The target is a YdhG-like domain-containing protein from Listeriaceae.

Target sequence: MTKIPDVTTYILNADEEAQPVMEVLRQIILETIPGLEEKISYNVPFYHYHGQFVGFSAHKQHISFGFGSDVVTAEMRSELEAKGYKLGKGTLQIKFNQAVPVAEIKTILKAKAVLNSEIERTKNNK

Starting binder sequence: MELEIKSIRPYARKNGKEVYVVLGLLRNKDGEVILALRAKVEREKDGKFRVIKLRVQDKELYREALKQLKKVIEELQ

The two are predicted to dock like this:
């Protein structure tokens, strides 16, 4: 079985409907937080920034954007759900015909980056 | 608004015409991503490109996306 070597190949090998959604996600991630490391981990696009950061994966009918828990406020969750997005505890699903919620994703990325930096600083100071 | 091409790939050959898939990002004047597009463009026998299919995430921006795509593919000549 062929291992996918990079995020570009991952996106281009996905269903054609998924490709533009993933490309928007990728560019938002790379541009919002300078200094990320982009790689394939767990067989999906995954990003490191002071530790494990965010990732995304293509599924049959949606893209799953994974950021972990505790960075989405109750207000943002309610607003996204009212717009028709499905959220888990640390994931956001974006259907292929659904707009990417760019502003909300940028907010999530910034919050996760701050969290990661604070956790790493605390560990390094001990 | 400007279109940034992310990839152009051969897709198929139909009736002697090469068809390509284009992935692009539409950005505002500040460089922020507005939406993405996926298109199929066809190289005609005379060497000119023609958009044969355009898929955008926001239907209200379809005409602007098409306008920007046509502008970019004419510049590829």
């Amino acid at each position: 079985m062929t291992k996918i070597p990079d995020v570009t190949t991952y996106i281009l090998n996905a269903d054609e409907e998924a490709q533009p959604v993933m490309e928007v996600l990728r560019q938002i991630i790379l541009e919002t937080i300078p200094g990320l490391e982009e790689k394939i981990s767990y067989n999906v696009p995954f990003y490191h920034y002071h530790g494990q950061f965010v990732g995304f994966s293509a599924h049959k009918q949606h893209i799953s954007f994974g950021f972990g828990s505790d960075v989405v406020t109750a207000e943002m969750r309610s607003e996204l759900e009212a717009k028709g997005y499905k959220l888990g505890k640390g994931t956001l699903q974006i259907k292929f015909n659904q707009a990417v919620p760019v502003a909300e994703i940028k907010t999530i990325l910034k919050a996760k980056a701050v969290l990661n930096s604070e956790i790493e600083r605390t560990k390094n100071n001990k | 608004m400007e279109l940034e091409i992310k990839s152009i790939r051969p897709y198929a050959r139909k009736n002697g015409k090469e068809v390509y898939v284009v992935l692009g990002l539409l950005r505002n004047k500040d460089g922020e991503v507005i939406l993405a597009l996926r298109a199929k463009v066809e190289r005609e026998k005379d060497g000119k490109f023609r958009v044969i299919k355009l898929r955008v995430q926001d239907k209200e921006l379809y005409r602007e996306a098409l306008k920007q795509l046509k502008k970019v593919i004419e510049e590829l000549q």

All structures here are predicted, and every outcome is computed from those models rather than measured.

We begin with a mutant that has tyrosine in place of the binder's Arg27, on strand 2, and serine in place of Leu37, on strand 3. The starting design cannot be placed reliably on the target, so neither old residue has known contacts. The pair is predicted to destabilize the complex, and the starting design is kept. The mutant's position is just as uncertain, leaving no contacts to explain the result.

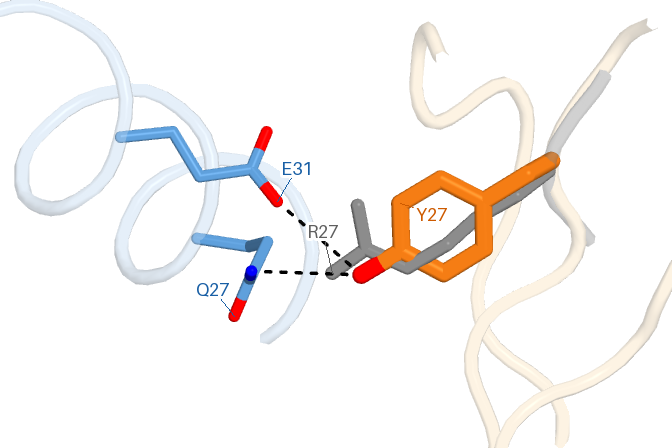
Tyrosine in place of Arg27 near target Gln27 and Glu31, with the old side chain gray, the new one orange and target residues blue. In every panel, a dashed line is a polar contact in that particular model; the text goes by what most predictions agree on, which may be fewer bonds.

Next, glycine goes in place of Ala36 on strand 3, again with no dependable contacts to start from. This change is predicted to stabilize the complex greatly, and the mutant becomes the best design so far. The binder now has a defined position, with Gly36 grazing target Pro20 and Val24. Glycine has no side chain, so removing the methyl group probably lets the strand lie close against this target helix.

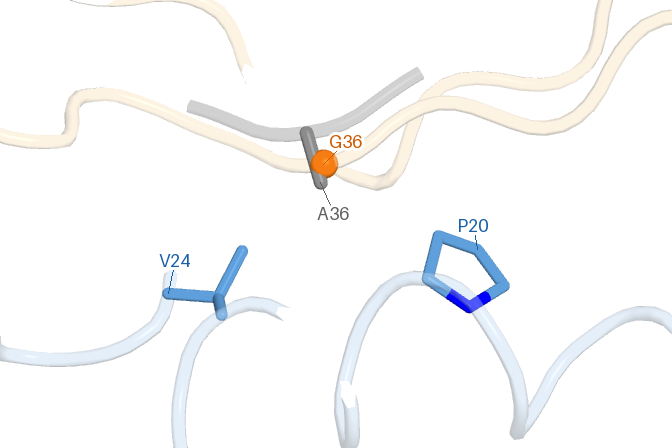
Glycine in place of Ala36, with target Pro20 and Val24.

Building on Gly36, a mutant carries isoleucine in place of Leu23 and aspartate in place of Glu32. Leu23, on strand 2, rests against target Gln19, Pro20 and Glu23, while Glu32, in a loop, just reaches target Lys106. The prediction is a less stable complex, so both changes are dropped. Asp32 keeps its faint contact, but Ile23 packs only against target Glu23. Isoleucine branches closer to the backbone than leucine and may cover this surface less well, though two changes are in play.

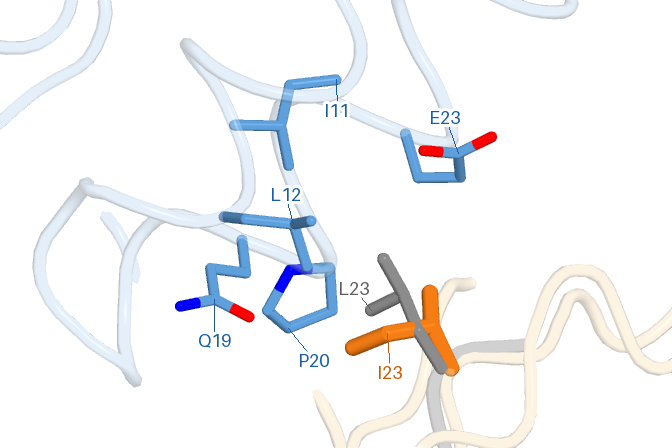
Isoleucine in place of Leu23, with target Ile11, Leu12, Gln19, Pro20 and Glu23.

Now aspartate in place of Glu32, the residue that brushes target Lys106, is tried alone. Predicted stability is about the same, and Glu32 stays. Asp32 forms a salt bridge with Lys106, but a charge pair at the rim competes with water and may be worth little. The result also points to Ile23 as the likely cause of the previous loss.

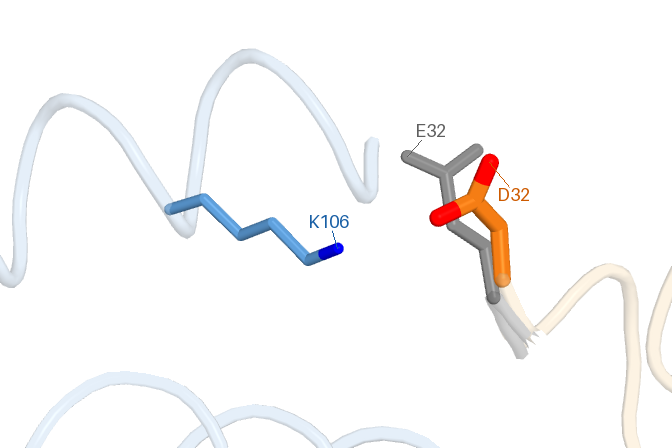
Aspartate in place of Glu32, with target Lys106.

On strand 3, isoleucine in place of Leu35 alters a residue that lightly touches target Val24. The complex is predicted to be no more or less stable, so leucine remains. Ile35 makes the same light contact, which seems too marginal for branching to matter. Binder Lys53 gains a salt bridge with target Glu16, without evident benefit.

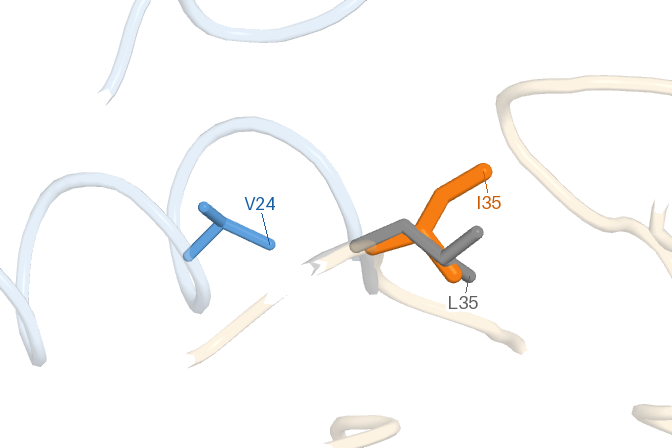
Isoleucine in place of Leu35, with target Val24.

Another mutant has glutamate in place of both Arg9 and Arg27. Arg9, on strand 1, packs against target Leu12, and Arg27 forms a salt bridge with target Glu31. Together the changes are predicted to destabilize the complex severely, and they are discarded. Glu9 still lies against Leu12, but Glu27 loses the bridge and only skims target Gln27. Binder Leu23 also shifts from target Pro20 to Leu12. Two charge reversals facing an acidic surface probably cause repulsion, although their shares cannot be separated.

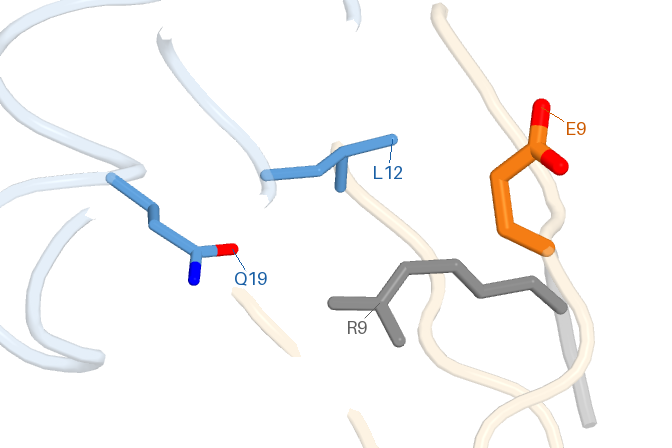
Glutamate in place of Arg9, with target Leu12 and Gln19.

Consider threonine in place of Arg55 together with asparagine in place of Gln57. Arg55, on strand 4, bridges to target Glu16 and packs against Glu17; Gln57, in the following loop, leans on target Val21. This mutant is predicted to stabilize the complex and takes over as the best design so far. Thr55 only brushes target Glu16, Glu17 and Pro20, and binder Lys53 picks up the bridge to Glu16. Asn57 keeps the Val21 contact and adds two hydrogen bonds to the backbone of target Gln98, one from its own backbone. The shorter side chains may allow a closer fit, but neither can be credited alone.

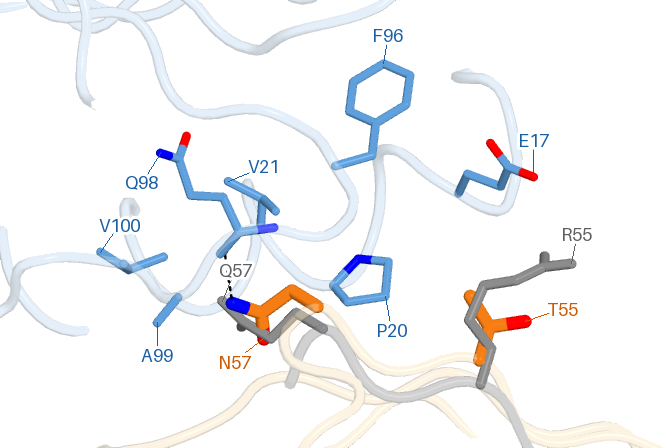
Threonine in place of Arg55 and asparagine in place of Gln57, with target Glu17, Pro20, Val21 and Gln98 among the residues drawn.

With Thr55 and Asn57 carried forward, asparagine goes in place of Asp58, a loop residue lying against target Ala99. The predicted effect on stability is negligible, and Asp58 is retained. Asn58 touches target Asn97 and Ala99 only lightly. The negative charge here appears dispensable.

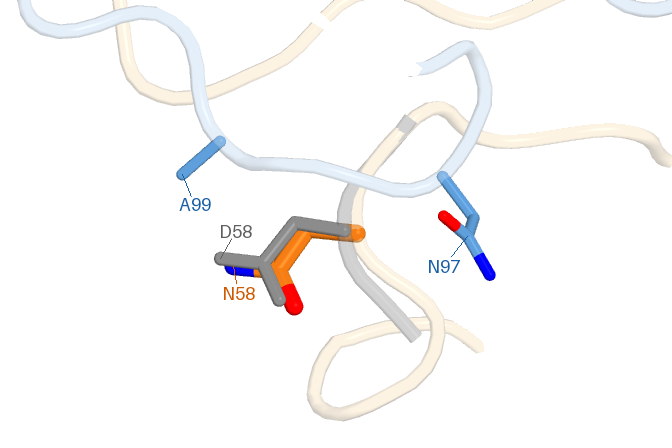
Asparagine in place of Asp58, with target Asn97 and Ala99.

Tyrosine in place of Asn57 changes the residue that packs on target Val21 and hydrogen bonds to the Gln98 backbone. It is predicted to destabilize the complex, so asparagine stays. Tyr57 lies against target Asn97, Gln98 and Ala99, giving up the Val21 contact and both hydrogen bonds. The ring is probably too bulky to sit where asparagine does.

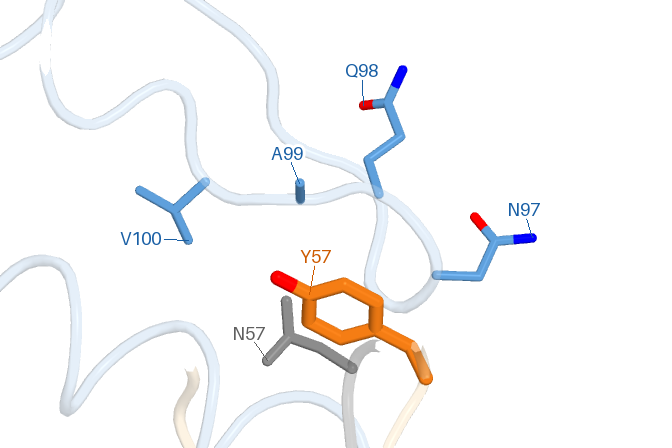
Tyrosine in place of Asn57, with the old binder laid onto the new pose, beside target Asn97, Gln98, Ala99 and Val100.

On strand 2, arginine in place of Leu25 is combined with glutamine in place of Arg27. Leu25 covers target Glu23, Val24 and Gln27, and Arg27 pairs with target Glu31. A large destabilization is predicted, and neither change is kept. Arg25 takes over the Glu31 bridge but packs only against target Gln27, while the binder's new glutamine makes no lasting contact. Binder Lys6 loses its hydrogen bond to target Gln27, and Asn57 its backbone-to-backbone bond with target Gln98. Moving the charge may pull the binder out of alignment, which new contacts from Arg9 to target Asp6 and Thr8 do not offset.

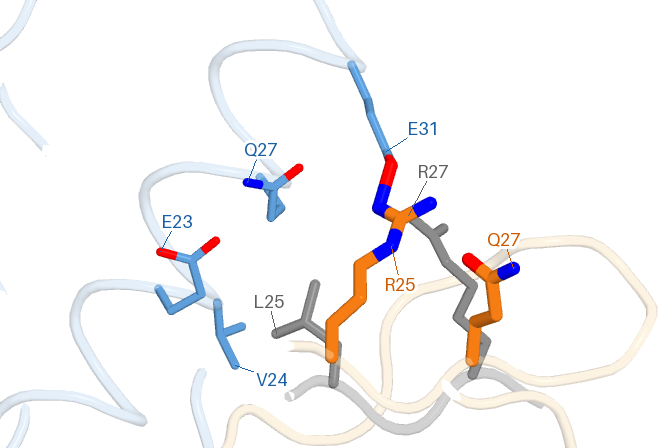
Arginine in place of Leu25 and glutamine in place of Arg27, with target Glu23, Val24, Gln27 and Glu31.

The next mutant has isoleucine in place of Glu32, which grazes target Lys106, and phenylalanine in place of Lys53, the strand 4 partner of target Glu16. The complex is predicted to become much less stable, and the mutant is set aside. Neither hydrophobic side chain finds a steady partner. Binder Arg38 also loses its packing on target Gln19, and Asn57 loses target Val21 and its backbone-to-backbone bond. Losing the Glu16 bridge is a plausible cause, but the phenylalanine is not tested alone.

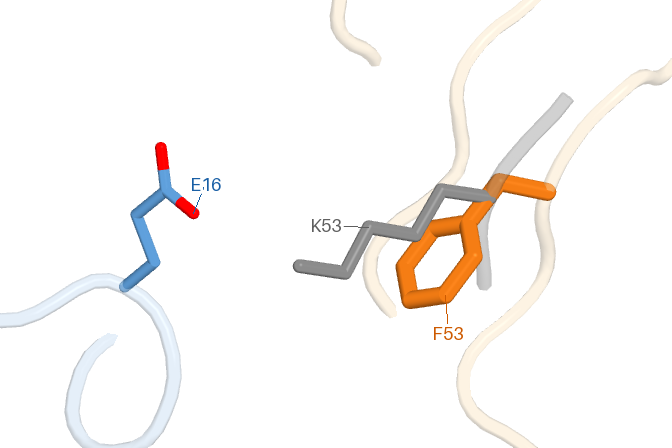
Phenylalanine in place of Lys53, with target Glu16.

Threonine in place of Lys40, on strand 3, comes with tryptophan in place of Val56, on strand 4. The old residues make only glancing contact with target Glu16 and Phe96, respectively. These changes are predicted to destabilize the complex sharply and are not adopted. Thr40 no longer reaches the target, Trp56 still only grazes Phe96, and binder Asn57 loses its backbone-to-backbone bond. The large ring may disturb the neighboring loop, or the lost positive charge may matter; the contacts do not fully explain so large an effect.

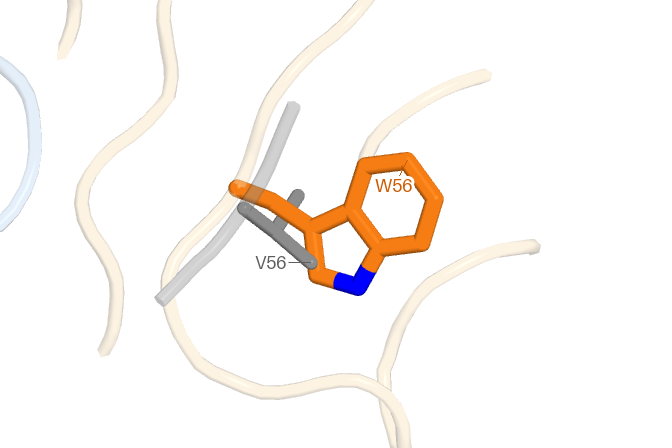
Tryptophan in place of Val56, with no target residue close enough to be drawn.

Now take serine in place of Arg38, a strand 3 residue that packs against target Glu16, Gln19 and Pro20 and forms a salt bridge with Glu16. The change is predicted to stabilize the complex, giving a new best design so far. Ser38 hydrogen bonds to Gln19 and packs against Gln19 and Pro20. Binder Arg9, Val21 and Leu23 gain packing on target Thr8, Leu12 and Ile11, respectively, while Asn57 loses its hydrogen bonds and its firm contact with target Val21. The small side chain probably lets the sheet settle toward the target's first helix, outweighing those losses.

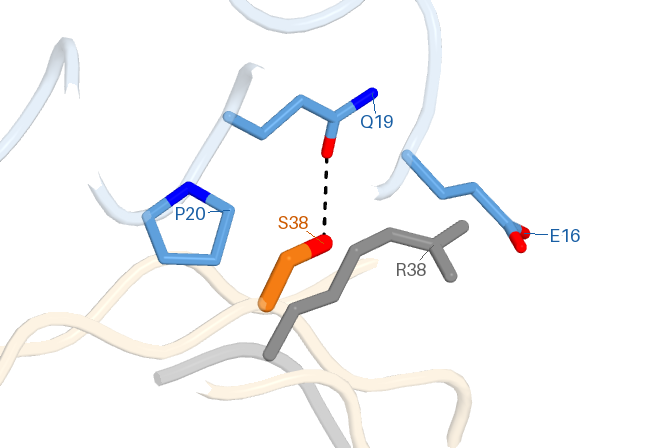
Serine in place of Arg38, with target Glu16, Gln19 and Pro20.

With Ser38 retained, alanine goes in place of Leu35, which still just touches target Val24. Stability is predicted to hold steady, and Leu35 stays. Ala35 keeps the faint contact. Since leucine, isoleucine and alanine fare alike, this side chain seems to contribute little.

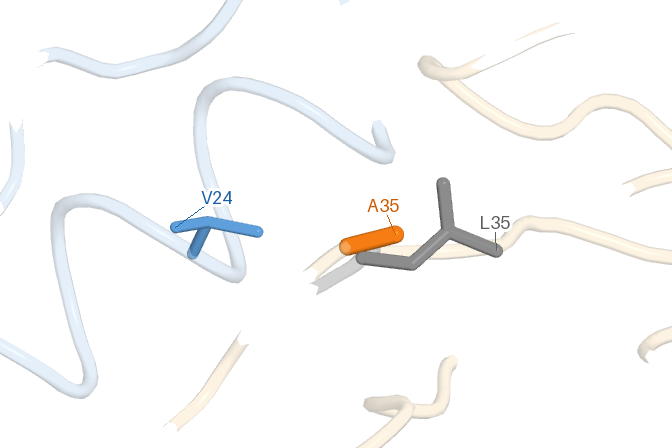
Alanine in place of Leu35, with target Val24.

Isoleucine in place of Val33 enlarges a loop residue that sits against target Val24 and Ile28. No real change in stability is predicted, so valine is kept. Ile33 packs against Val24 but no longer Ile28, suggesting that the extra carbon finds no useful space to fill.

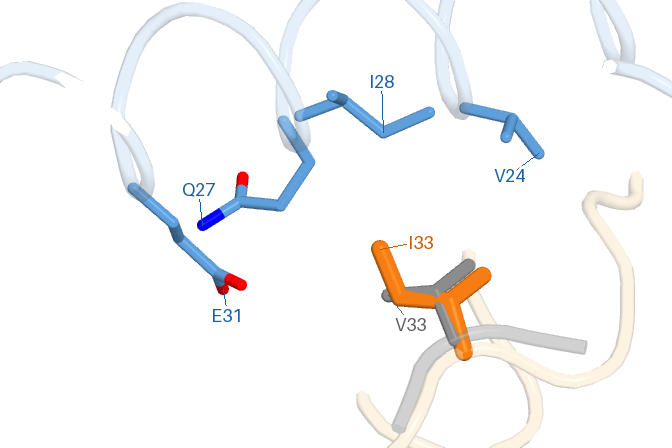
Isoleucine in place of Val33, with target Val24, Gln27, Ile28 and Glu31.

A further mutant has histidine in place of Leu25, which covers target Glu23, Val24 and Gln27, and methionine in place of Leu37, which skims target Pro20. The complex is predicted to be about as stable as before, and both leucines remain. Met37 keeps the light contact, while His25 packs only against Gln27. Binder Asn57 regains target Val21 and its backbone-to-backbone bond, which may compensate for reduced contact around position 25.

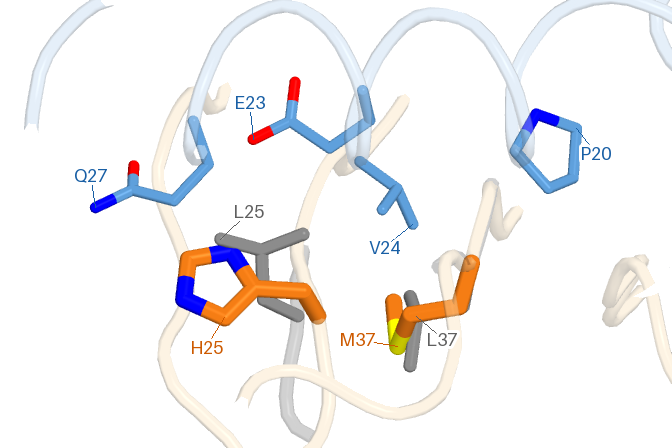
Histidine in place of Leu25 and methionine in place of Leu37, with target Pro20, Glu23, Val24 and Gln27.

Tryptophan in place of Tyr20, on strand 2, and lysine in place of Arg43, on strand 3, alter residues with no lasting target contact. Predicted stability is essentially unchanged, and neither is carried forward. The new side chains also stay clear of the target, which probably explains why these conservative changes are tolerated.

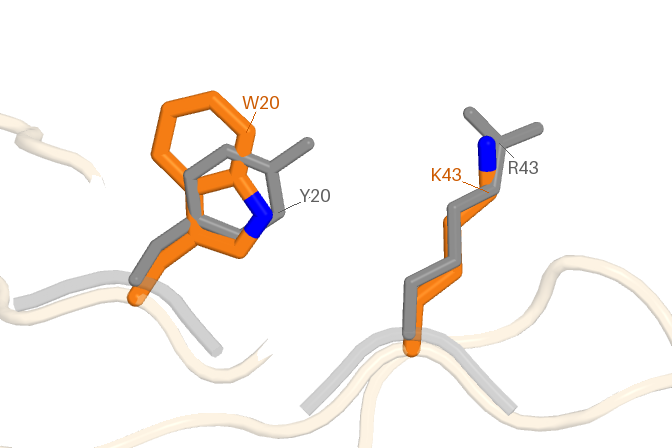
Tryptophan in place of Tyr20 and lysine in place of Arg43, with no target residue close enough to be drawn.

Next comes aspartate in place of Asn57, which now lightly touches target Pro20, Val21, Val24, Phe96, Asn97, Gln98 and Val100. This single change is predicted to destabilize the complex greatly, so Asn57 stays. Asp57 presses against Pro20 and Val21, while binder Leu23 loses target Glu23 and Val33 loses target Ile28. Aspartate is close to asparagine in shape, so the likely cost is placing a charge in a largely nonpolar site, with no side-chain donor for nearby backbone carbonyls.

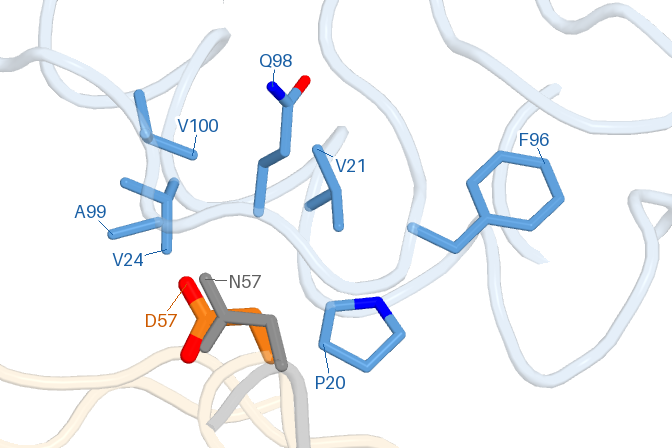
Aspartate in place of Asn57, with target Pro20, Val21, Val24, Phe96, Gln98, Ala99 and Val100.

Isoleucine in place of Leu25 revisits the residue lying across target Glu23, Val24 and Gln27. It is predicted to leave stability about where it was, and leucine is kept. Ile25 holds Glu23 and Gln27 but loses Val24, while binder Asn57 regains target Val21 and a hydrogen bond to the Gln98 backbone. As with histidine, small gains and losses seem to balance.

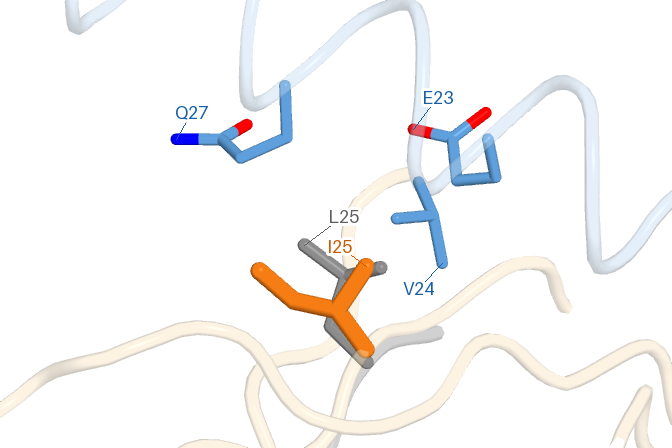
Isoleucine in place of Leu25, with target Glu23, Val24 and Gln27.

The best design overall carries Gly36, Ser38, Thr55 and Asn57. It has a confidently modelled interface and is predicted to form a far more stable complex than the starting design.

Final binder sequence: MELEIKSIRPYARKNGKEVYVVLGLLRNKDGEVILGLSAKVEREKDGKFRVIKLTVNDKELYREALKQLKKVIEELQ

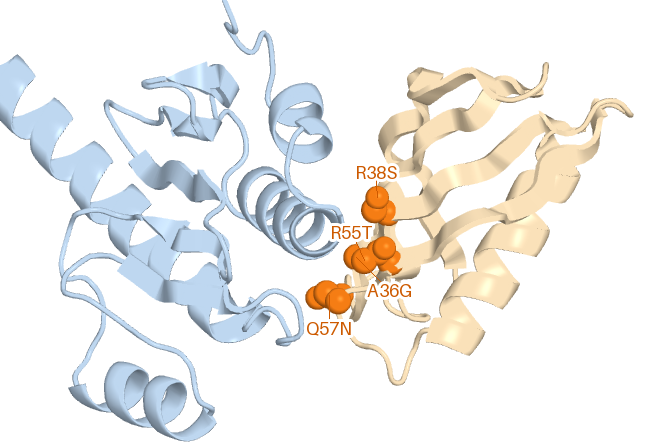
The whole final complex, with the target pale blue, the binder pale orange and the side chains that differ from the start as orange spheres.

For this target, the predictions favor a sheet with small residues where it crosses the helix bearing target Gln19, Pro20 and Val24. Glycine at binder position 36 brings the largest predicted gain, serine at 38 adds to it, and threonine at 55, tested only alongside Asn57, packs against target Pro20. Around this center they favor nonpolar side chains: binder Val21 and Leu23 against target Leu12, with Leu23 also reaching Ile11, and Leu25 and Val33 against target Val24. Position 23 appears to prefer leucine to isoleucine, whereas 25, 33 and 35 tolerate some variation.

At the edges, the models favor positive charges facing the target's acidic residues: binder Arg9 with Asp6, Arg27 with Glu31, and Lys40 and Lys53 with Glu16. Binder Lys6 adds a hydrogen bond to target Gln27. Every mutant that replaces one of those four salt-bridging residues is predicted to be less stable, though each also carries a second change. At position 57, a compact, neutral amide is favored. The predictions argue against a negative charge or an aromatic ring there, against stripping the edge charges, and against keeping a long arginine at 38 merely for its salt bridge.